Q: The target is acylphosphatase from Cupriavidus necator: MKKETWRLVAHGRVQGVGYRAACADAADDLELGGWVRNRLDGTVEVMAHGTVRQLEALQAWMEQGPPAAQVTLVEVGPGEGEFAGFEFRPTI

The starting binder is an antibody Fv: VH: QVQLVQSGAEVKKPGASVKVSCKAFGYTFTSRGMHWVRQAPGQGLEWVGWILPDSGTTNYAQKFQGRVTMTRDTSISTAYMELSRLRSDDTAVYYCARFNTGKVALDIWGQGTMVTVSS VL: DIQMTQSPSSVSASVGDRVTIACRASESVSRFLNWYQQRPGKAPQLLIYAADRLQSGVPSRFSGSGSGTDFTLTINSLQPEDFATYYCQQTFGETKTFGGGTKLEIK

The predicted pose of the binder on its target:
Amino acid sequence: MKKETWRLVAHGRVQGVGYRAACADAADDLELGGWVRNRLDGTVEVMAHGTVRQLEALQAWMEQGPPAAQVTLVEVGPGEGEFAGFEFRPTI
Amino acid sequence: QVQLVQSGAEVKKPGASVKVSCKAFGYTFTSRGMHWVRQAPGQGLEWVGWILPDSGTTNYAQKFQGRVTMTRDTSISTAYMELSRLRSDDTAVYYCARFNTGKVALDIWGQGTMVTVSS
Amino acid sequence: DIQMTQSPSSVSASVGDRVTIACRASESVSRFLNWYQQRPGKAPQLLIYAADRLQSGVPSRFSGSGSGTDFTLTINSLQPEDFATYYCQQTFGETKTFGGGTKLEIK
């Protein structure tokens, strides 16, 4: 199956609610490569690499987030890189 | 019932400003992004930008950067688009439209607001 | 910005016909391609999202296909209410650009 890389950015009440840890678990379960990080503007940014089917599943998860999250927008756009595993990146 | 209701038609002279309102009904206003799209008479649709009602964060098409300002008042579930330094080619119907994050699409549209700019 | 090119700009057809409308992106938009229907004097309405998924309440005679740069809207067995203008829109890039529209007229 053809693989793509997407950049996804979650807006809303998405920091301080366990979002990154839950997102990494979801990405691992989906066998996606990439990374997740908080941003200083209050968003959570994800770079994800996999098939469109896998990426769509992650996008659907991100729209919900963990129970404490209130997600108002998940931006989806072109990403860069290919990744075998899924990791955390430092806040910027 | 989910609905977006916009303010009425405006007639302006070149150089003036216009502020169009869009009131949301039937859903939590702060839970979805709001886009603005315009359509000149006999022409196609042109994306103007979006605002996130929760944070007030905006993103504008380059063509409108510096002339458009999108705001909201969450206490009355209303989004606004203001366009300044109007010129005749700004004559158009201006639509607000709700963004559906899961669909990544504009799923509910307002009725449109005609703005006419003439000398 | 990602440019969206629609073809044809207009088409004449009869009730019962099958019509196909094309949309091409200047660079890949993955599956993030939507179709809107705009009847004369009315606001646009979402018809298809994610290239091939029907919006709630849209009749099954409408279908979408494609990914990447080339997309198609198909209308089977045209009905009188289908004579309208159709717009594609990509929502993958930072700006959310529309195609120029395709006007579907009764023959």

How does it sit on the target?

A: All structures and binding outcomes here are computed, not measured. HC and LC mark the binder's heavy and light chains, each numbered sequentially; residues with neither label are the target's.

HC L52, HC F99 and HC T101 gather around L73 on a target strand. LC F32 and LC F92 lie against W6 and V76. LC R31 and LC R53 form salt bridges with E56 on a helix, and LC S30 hydrogen-bonds to E4.

Q: Trial 1 is G to N at HC position 102, in CDR-H3, whose backbone hydrogen-bonds to E63. Does it leave affinity intact?

A: Yes, predicted affinity is about the same. Asparagine keeps the bond, which needs no side chain, and also rests against E63. The start remains the running best.

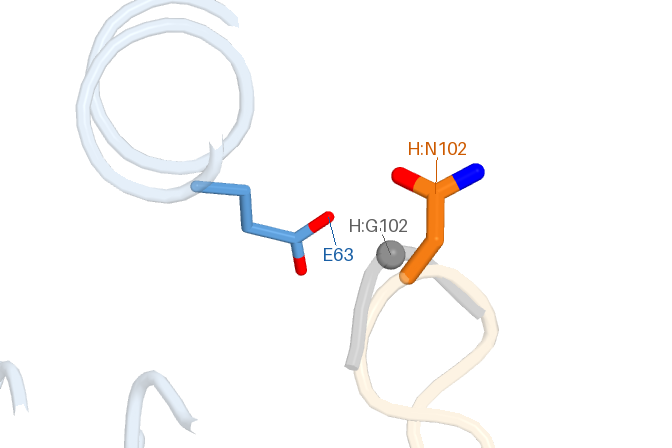
G to N at HC position 102 beside E63, with the old side chain gray, the new one orange and target residues blue. Dashes in these pictures mark polar contacts in a single prediction; the discussion ignores those that don't recur across predictions.

Q: Trial 2 is T to W at HC position 101, which contacts E63, L73 and V74. Would that help or hurt?

A: Hurt, and badly, in the prediction. No reliable binding pose emerges. The bulky indole probably cannot fit where threonine sits between helix and strand.

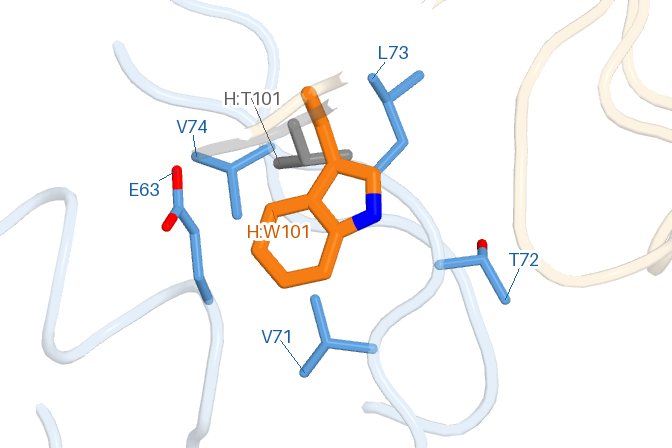
T to W at HC position 101, with target E63, L73 and V74.

Q: Trial 3 is G to Y at HC position 102, the glycine bonded to E63. Explain what it does to binding.

A: It leaves predicted binding essentially unchanged. The backbone bond survives. HC T101 loses contact with E63 and V74, while LC S30 reaches W6 and LC F32 reaches Q59, shifts that may cancel out.

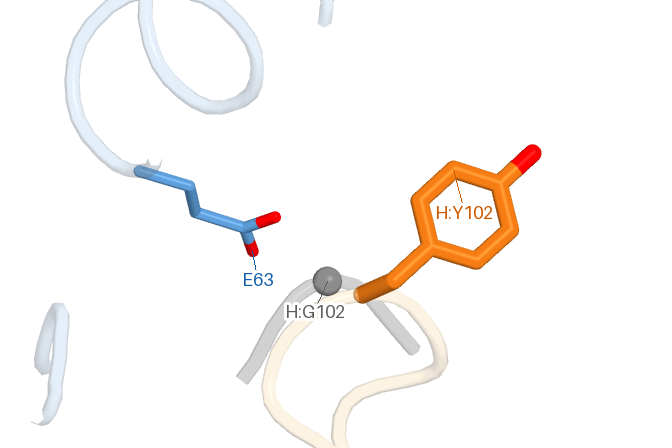
G to Y at HC position 102, with target E63.

Q: Trial 4 is S to T at HC position 31, in CDR-H1, which grazes V71 and T72. I only have budget for improvements. Does it qualify?

A: It doesn't; computed binding is flat. Threonine stays just as peripheral, and a new hydrogen bond from HC D54 to T72 brings no evident benefit.

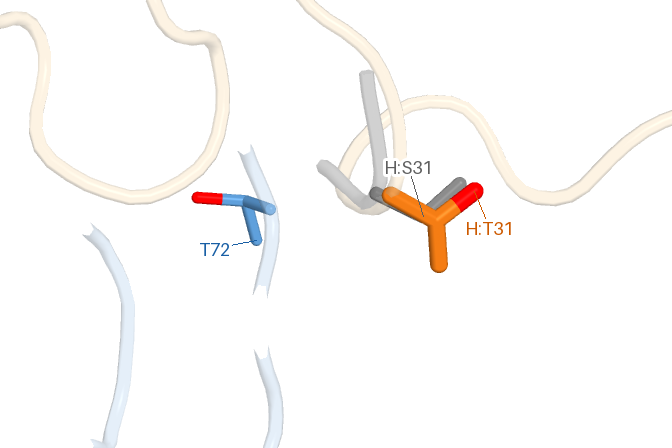
S to T at HC position 31, with target T72.

Q: Trial 5 is R to N at HC position 32, which only brushes T72. Tell me whether it gains or loses affinity.

A: It gains predicted affinity and becomes the running best. Asparagine has no lasting contact with the target, so the contacts don't explain the gain. Perhaps the long arginine is awkward to accommodate at the rim.

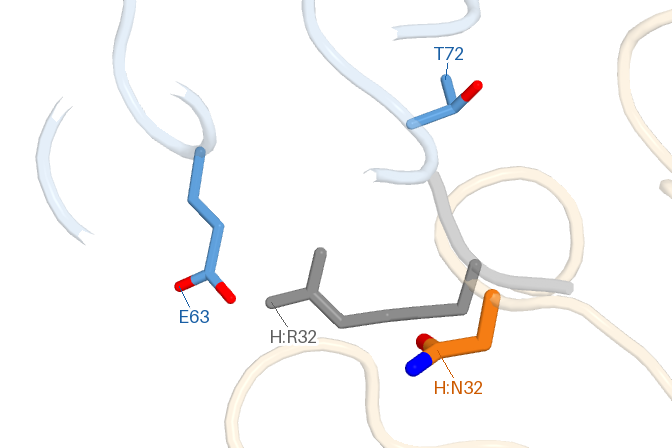
R to N at HC position 32, with target E63 and T72.

Q: With that carried forward, trial 6 is F to L at LC position 32, in CDR-L1, where the ring lies against W6 and V76. What happens to affinity?

A: Predicted affinity falls steeply, and the binder cannot be placed with confidence. Leucine is hydrophobic too, but its shape may be a poor substitute for the ring in this particular design.

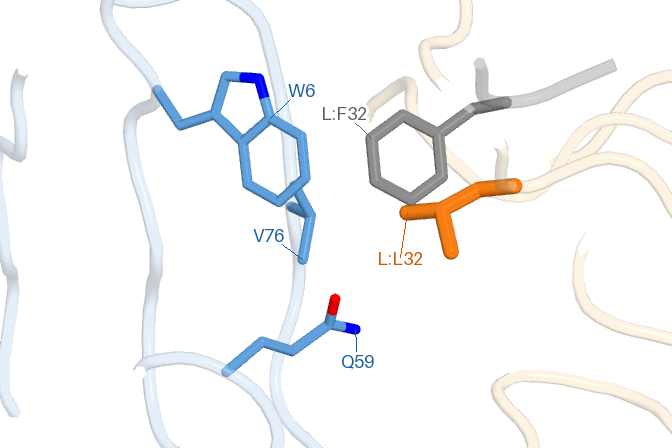
F to L at LC position 32, with target W6, Q59 and V76.

Q: Trial 7 is R to F at LC position 31, which leans on V52 and pairs with E56. Does affinity survive intact?

A: No, modelled affinity drops sharply, with no dependable pose. Phenylalanine could offer V52 a nonpolar surface but cannot form a salt bridge with E56, which is the likely cost.

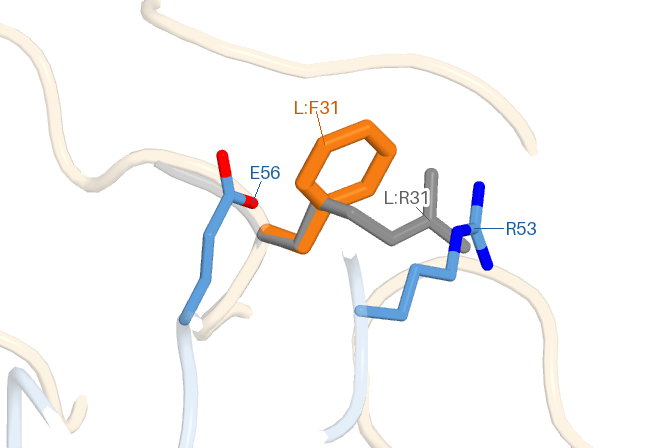
R to F at LC position 31, with the old binder overlaid on the new pose and target R53 and E56 drawn.

Q: Trial 8 combines L to V at HC position 52 with F to K at LC position 92. The leucine contacts H11 and L73; the phenylalanine covers W6, V76, G77 and P78. Help or hurt?

A: Hurt: predicted binding is far worse and the pose is uncertain. Valine shortens the reach toward L73, and lysine brings a charge to a largely nonpolar patch. Either or both could be responsible.

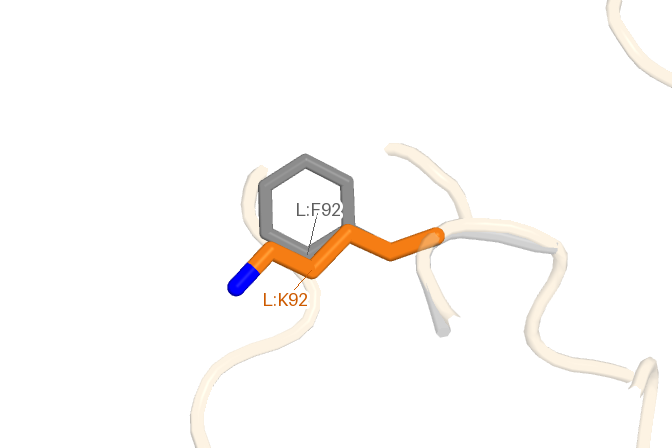
F to K at LC position 92, with the old binder overlaid on the new pose and no target residue near enough to draw.

Q: Trial 9 changes that same ring over W6 and P78 on its own, F to T at LC position 92. Explain the effect on binding.

A: It severely impairs predicted binding, leaving no trustworthy pose. Threonine is probably too small and polar to cover the broad patch that this CDR-L3 phenylalanine spans.

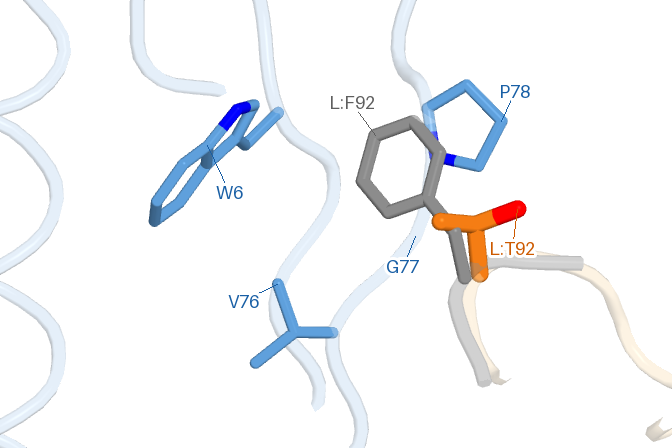
F to T at LC position 92, with target W6, V76, G77 and P78.

Q: Trial 10 pairs T to K at HC position 101 with G to S at HC position 102. The threonine contacts E63, L73 and V74, and the glycine bonds to E63. Does this earn a place in my budget?

A: It doesn't; expected binding is level with the running best. Lysine hydrogen-bonds to the V71 backbone, while serine only skims E63. The flexible lysine's new bond may offset the lost contacts.

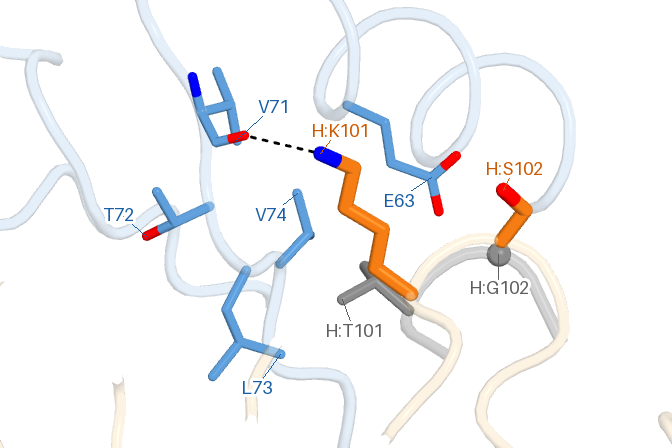
T to K at HC position 101 and G to S at HC position 102, with target E63, V71, L73 and V74.

Q: Trial 11 is S to D at LC position 30, the hydrogen-bond partner of E4. Does this variant gain or lose affinity?

A: It loses a great deal of predicted affinity, and no convincing pose remains. Aspartate replaces a hydrogen-bond donor with a negative charge beside a glutamate, so repulsion is the likely cause.

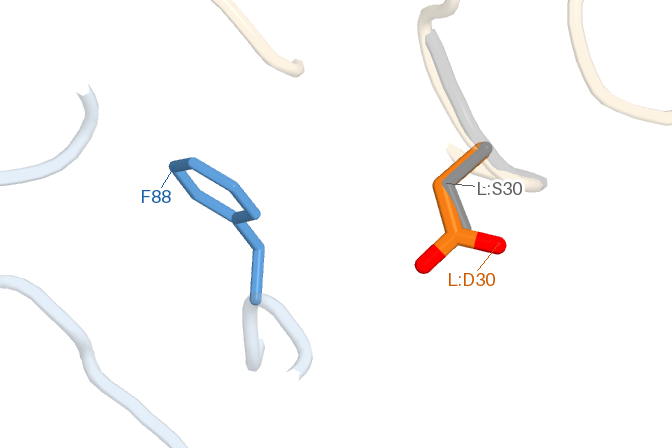
S to D at LC position 30, with the old binder overlaid on the new pose and target F88 drawn.

Q: Trial 12 combines G to A at HC position 33 with T to V at LC position 91. The glycine has no persistent target contact, and the threonine grazes V76. What happens to affinity?

A: Computed affinity rises, and both changes join the running best. Alanine just reaches T72, valine still only grazes V76, and LC F32 gains contact with Q59. Small nonpolar groups may settle the loops, but neither change can be credited alone.

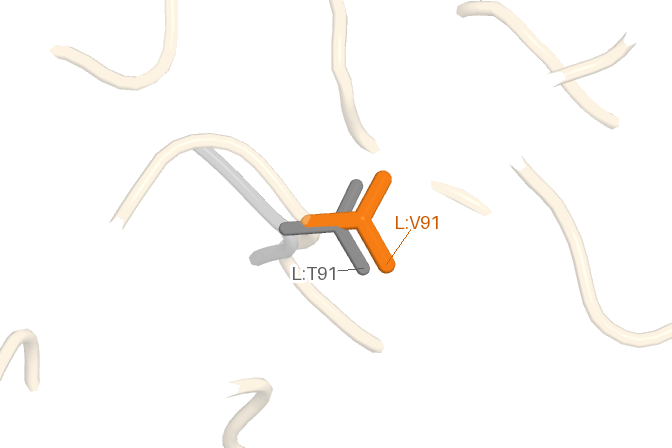
T to V at LC position 91, with no target residue near enough to draw.

Q: Trial 13 is V to Q at HC position 104, in light contact with Q59 and V76. Does it leave affinity as it is?

A: No, predicted affinity actually increases, making this the running best. Glutamine hydrogen-bonds to the V74 backbone, and LC G93 gains a backbone-to-backbone bond with V76. The longer, polar side chain probably helps by satisfying a strand backbone group, which valine's side chain cannot do.

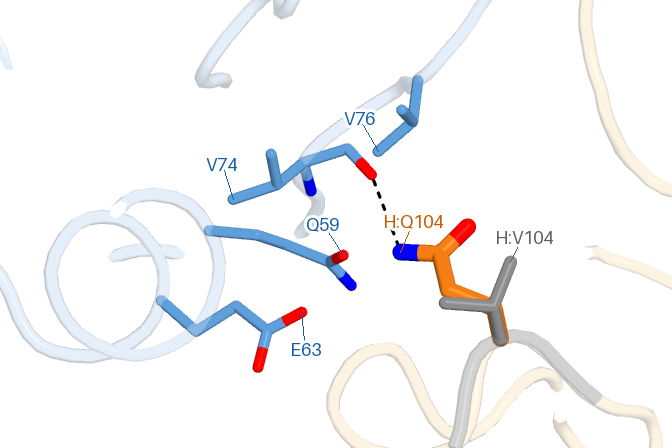
V to Q at HC position 104, with target Q59, E63, V74 and V76.

Q: Trial 14 pairs G to I at HC position 102 with F to Y at LC position 32. The glycine now only brushes E63, and the ring contacts W6, Q59 and V76. Would the pair help or hurt?

A: Hurt, by a large predicted margin. Isoleucine rests on E63, and tyrosine keeps W6 and V76 but loses Q59. HC T101 gains a backbone bond to Q59 and leaves L73. The branched isoleucine may distort CDR-H3, or the added hydroxyl may fit poorly; this trial cannot separate them.

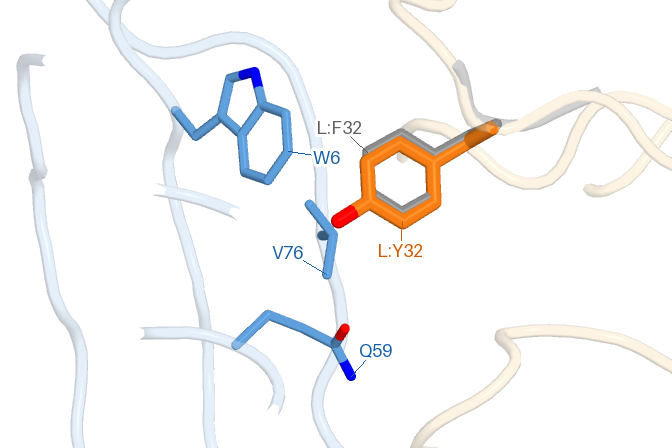
F to Y at LC position 32, with target W6, Q59 and V76.

Q: Trial 15 combines T to R at HC position 101 with F to V at LC position 92. The threonine now contacts E63 and L73 and bonds to the V74 backbone; the ring covers W6 and V76 through P78. Explain what this does.

A: It greatly impairs modelled binding, and the pose is unresolved. Losing the ring is a plausible cause, given trial 9, though the arginine may contribute.

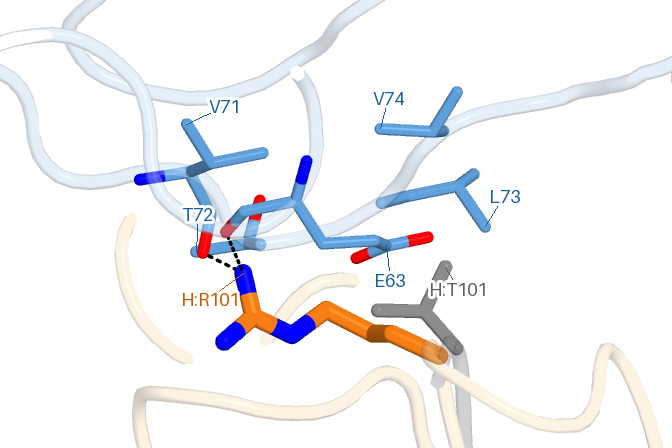
T to R at HC position 101, with target E63, L73 and V74.

Q: Trial 16 is F to V at LC position 32, the ring against W6, Q59 and V76. Does it qualify as an improvement worth paying for?

A: It doesn't; predicted binding is flat. Valine only skims V76, the LC G93 bond disappears, and LC E94 approaches the like-charged E75. HC Q104 gains contact with V76, which may compensate, though the contacts don't fully explain the tolerance.

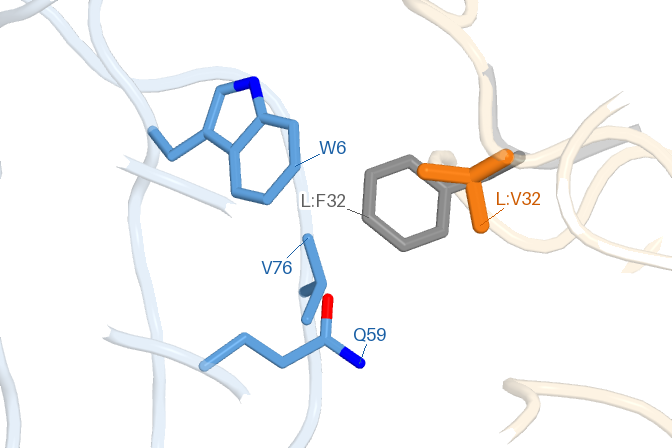
F to V at LC position 32, with target W6, Q59 and V76.

Q: Trial 17 is F to I at LC position 32, starting from those same ring contacts. Tell me whether it gains or loses affinity.

A: Neither; expected affinity is about the same. Isoleucine retains W6 and V76. The LC G93 bond is lost, perhaps offset as HC T101 bonds to Q59, LC S30 bonds to W6 and HC Q104 meets V76. A ring thus seems dispensable here. Leucine's result in trial 6 could reflect its different branching or the earlier design around it.

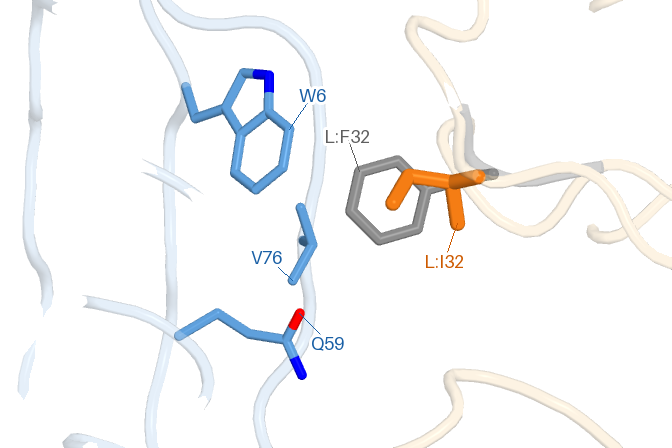
F to I at LC position 32, with target W6, Q59 and V76.

Q: Which design comes out best overall?

A: The one from trial 13, predicted to bind far better than the start, with a confidently modelled interface. It carries R to N at HC position 32, G to A at HC position 33, V to Q at HC position 104 and T to V at LC position 91.

Its sequence is: VH: QVQLVQSGAEVKKPGASVKVSCKAFGYTFTSNAMHWVRQAPGQGLEWVGWILPDSGTTNYAQKFQGRVTMTRDTSISTAYMELSRLRSDDTAVYYCARFNTGKQALDIWGQGTMVTVSS VL: DIQMTQSPSSVSASVGDRVTIACRASESVSRFLNWYQQRPGKAPQLLIYAADRLQSGVPSRFSGSGSGTDFTLTINSLQPEDFATYYCQQVFGETKTFGGGTKLEIK

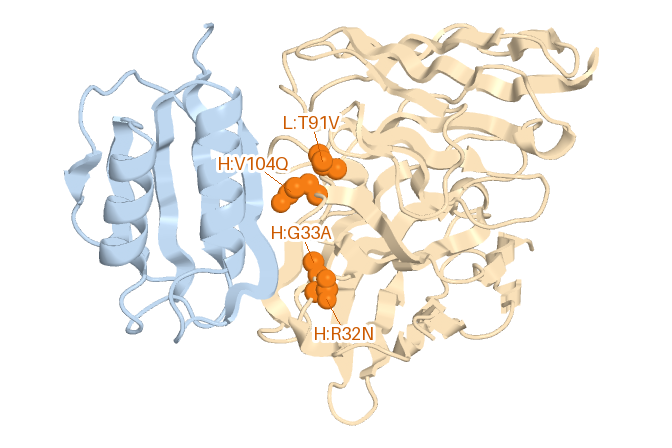
The whole final complex, with the target pale blue, the binder pale orange and side chains that differ from the start as orange spheres.

Q: What does this target want from a binder?

A: The predictions favor nonpolar cover over two patches. HC W50, HC L52, HC F99 and HC T101 surround L73, while LC F32 and LC F92 cover W6 and V76. Phenylalanine looks best kept at LC position 92, whereas LC position 32 accepts valine or isoleucine in the best design.

They also favor hydrogen bonds to the strand backbone, from HC T101 and HC Q104 to V74 and from LC G93 to V76. The acidic residues suit complementary partners: LC R31 and LC R53 for E56, and the neutral donor LC S30 for E4. At the margins, HC N32 is preferred to arginine, and HC A33 and LC V91 are favored as a pair.

The predictions argue against tryptophan at HC position 101, a negative charge at LC position 30, and trading the LC R31 salt bridge for a ring. Leucine at LC position 32 is risky, as is tyrosine there combined with isoleucine at HC position 102.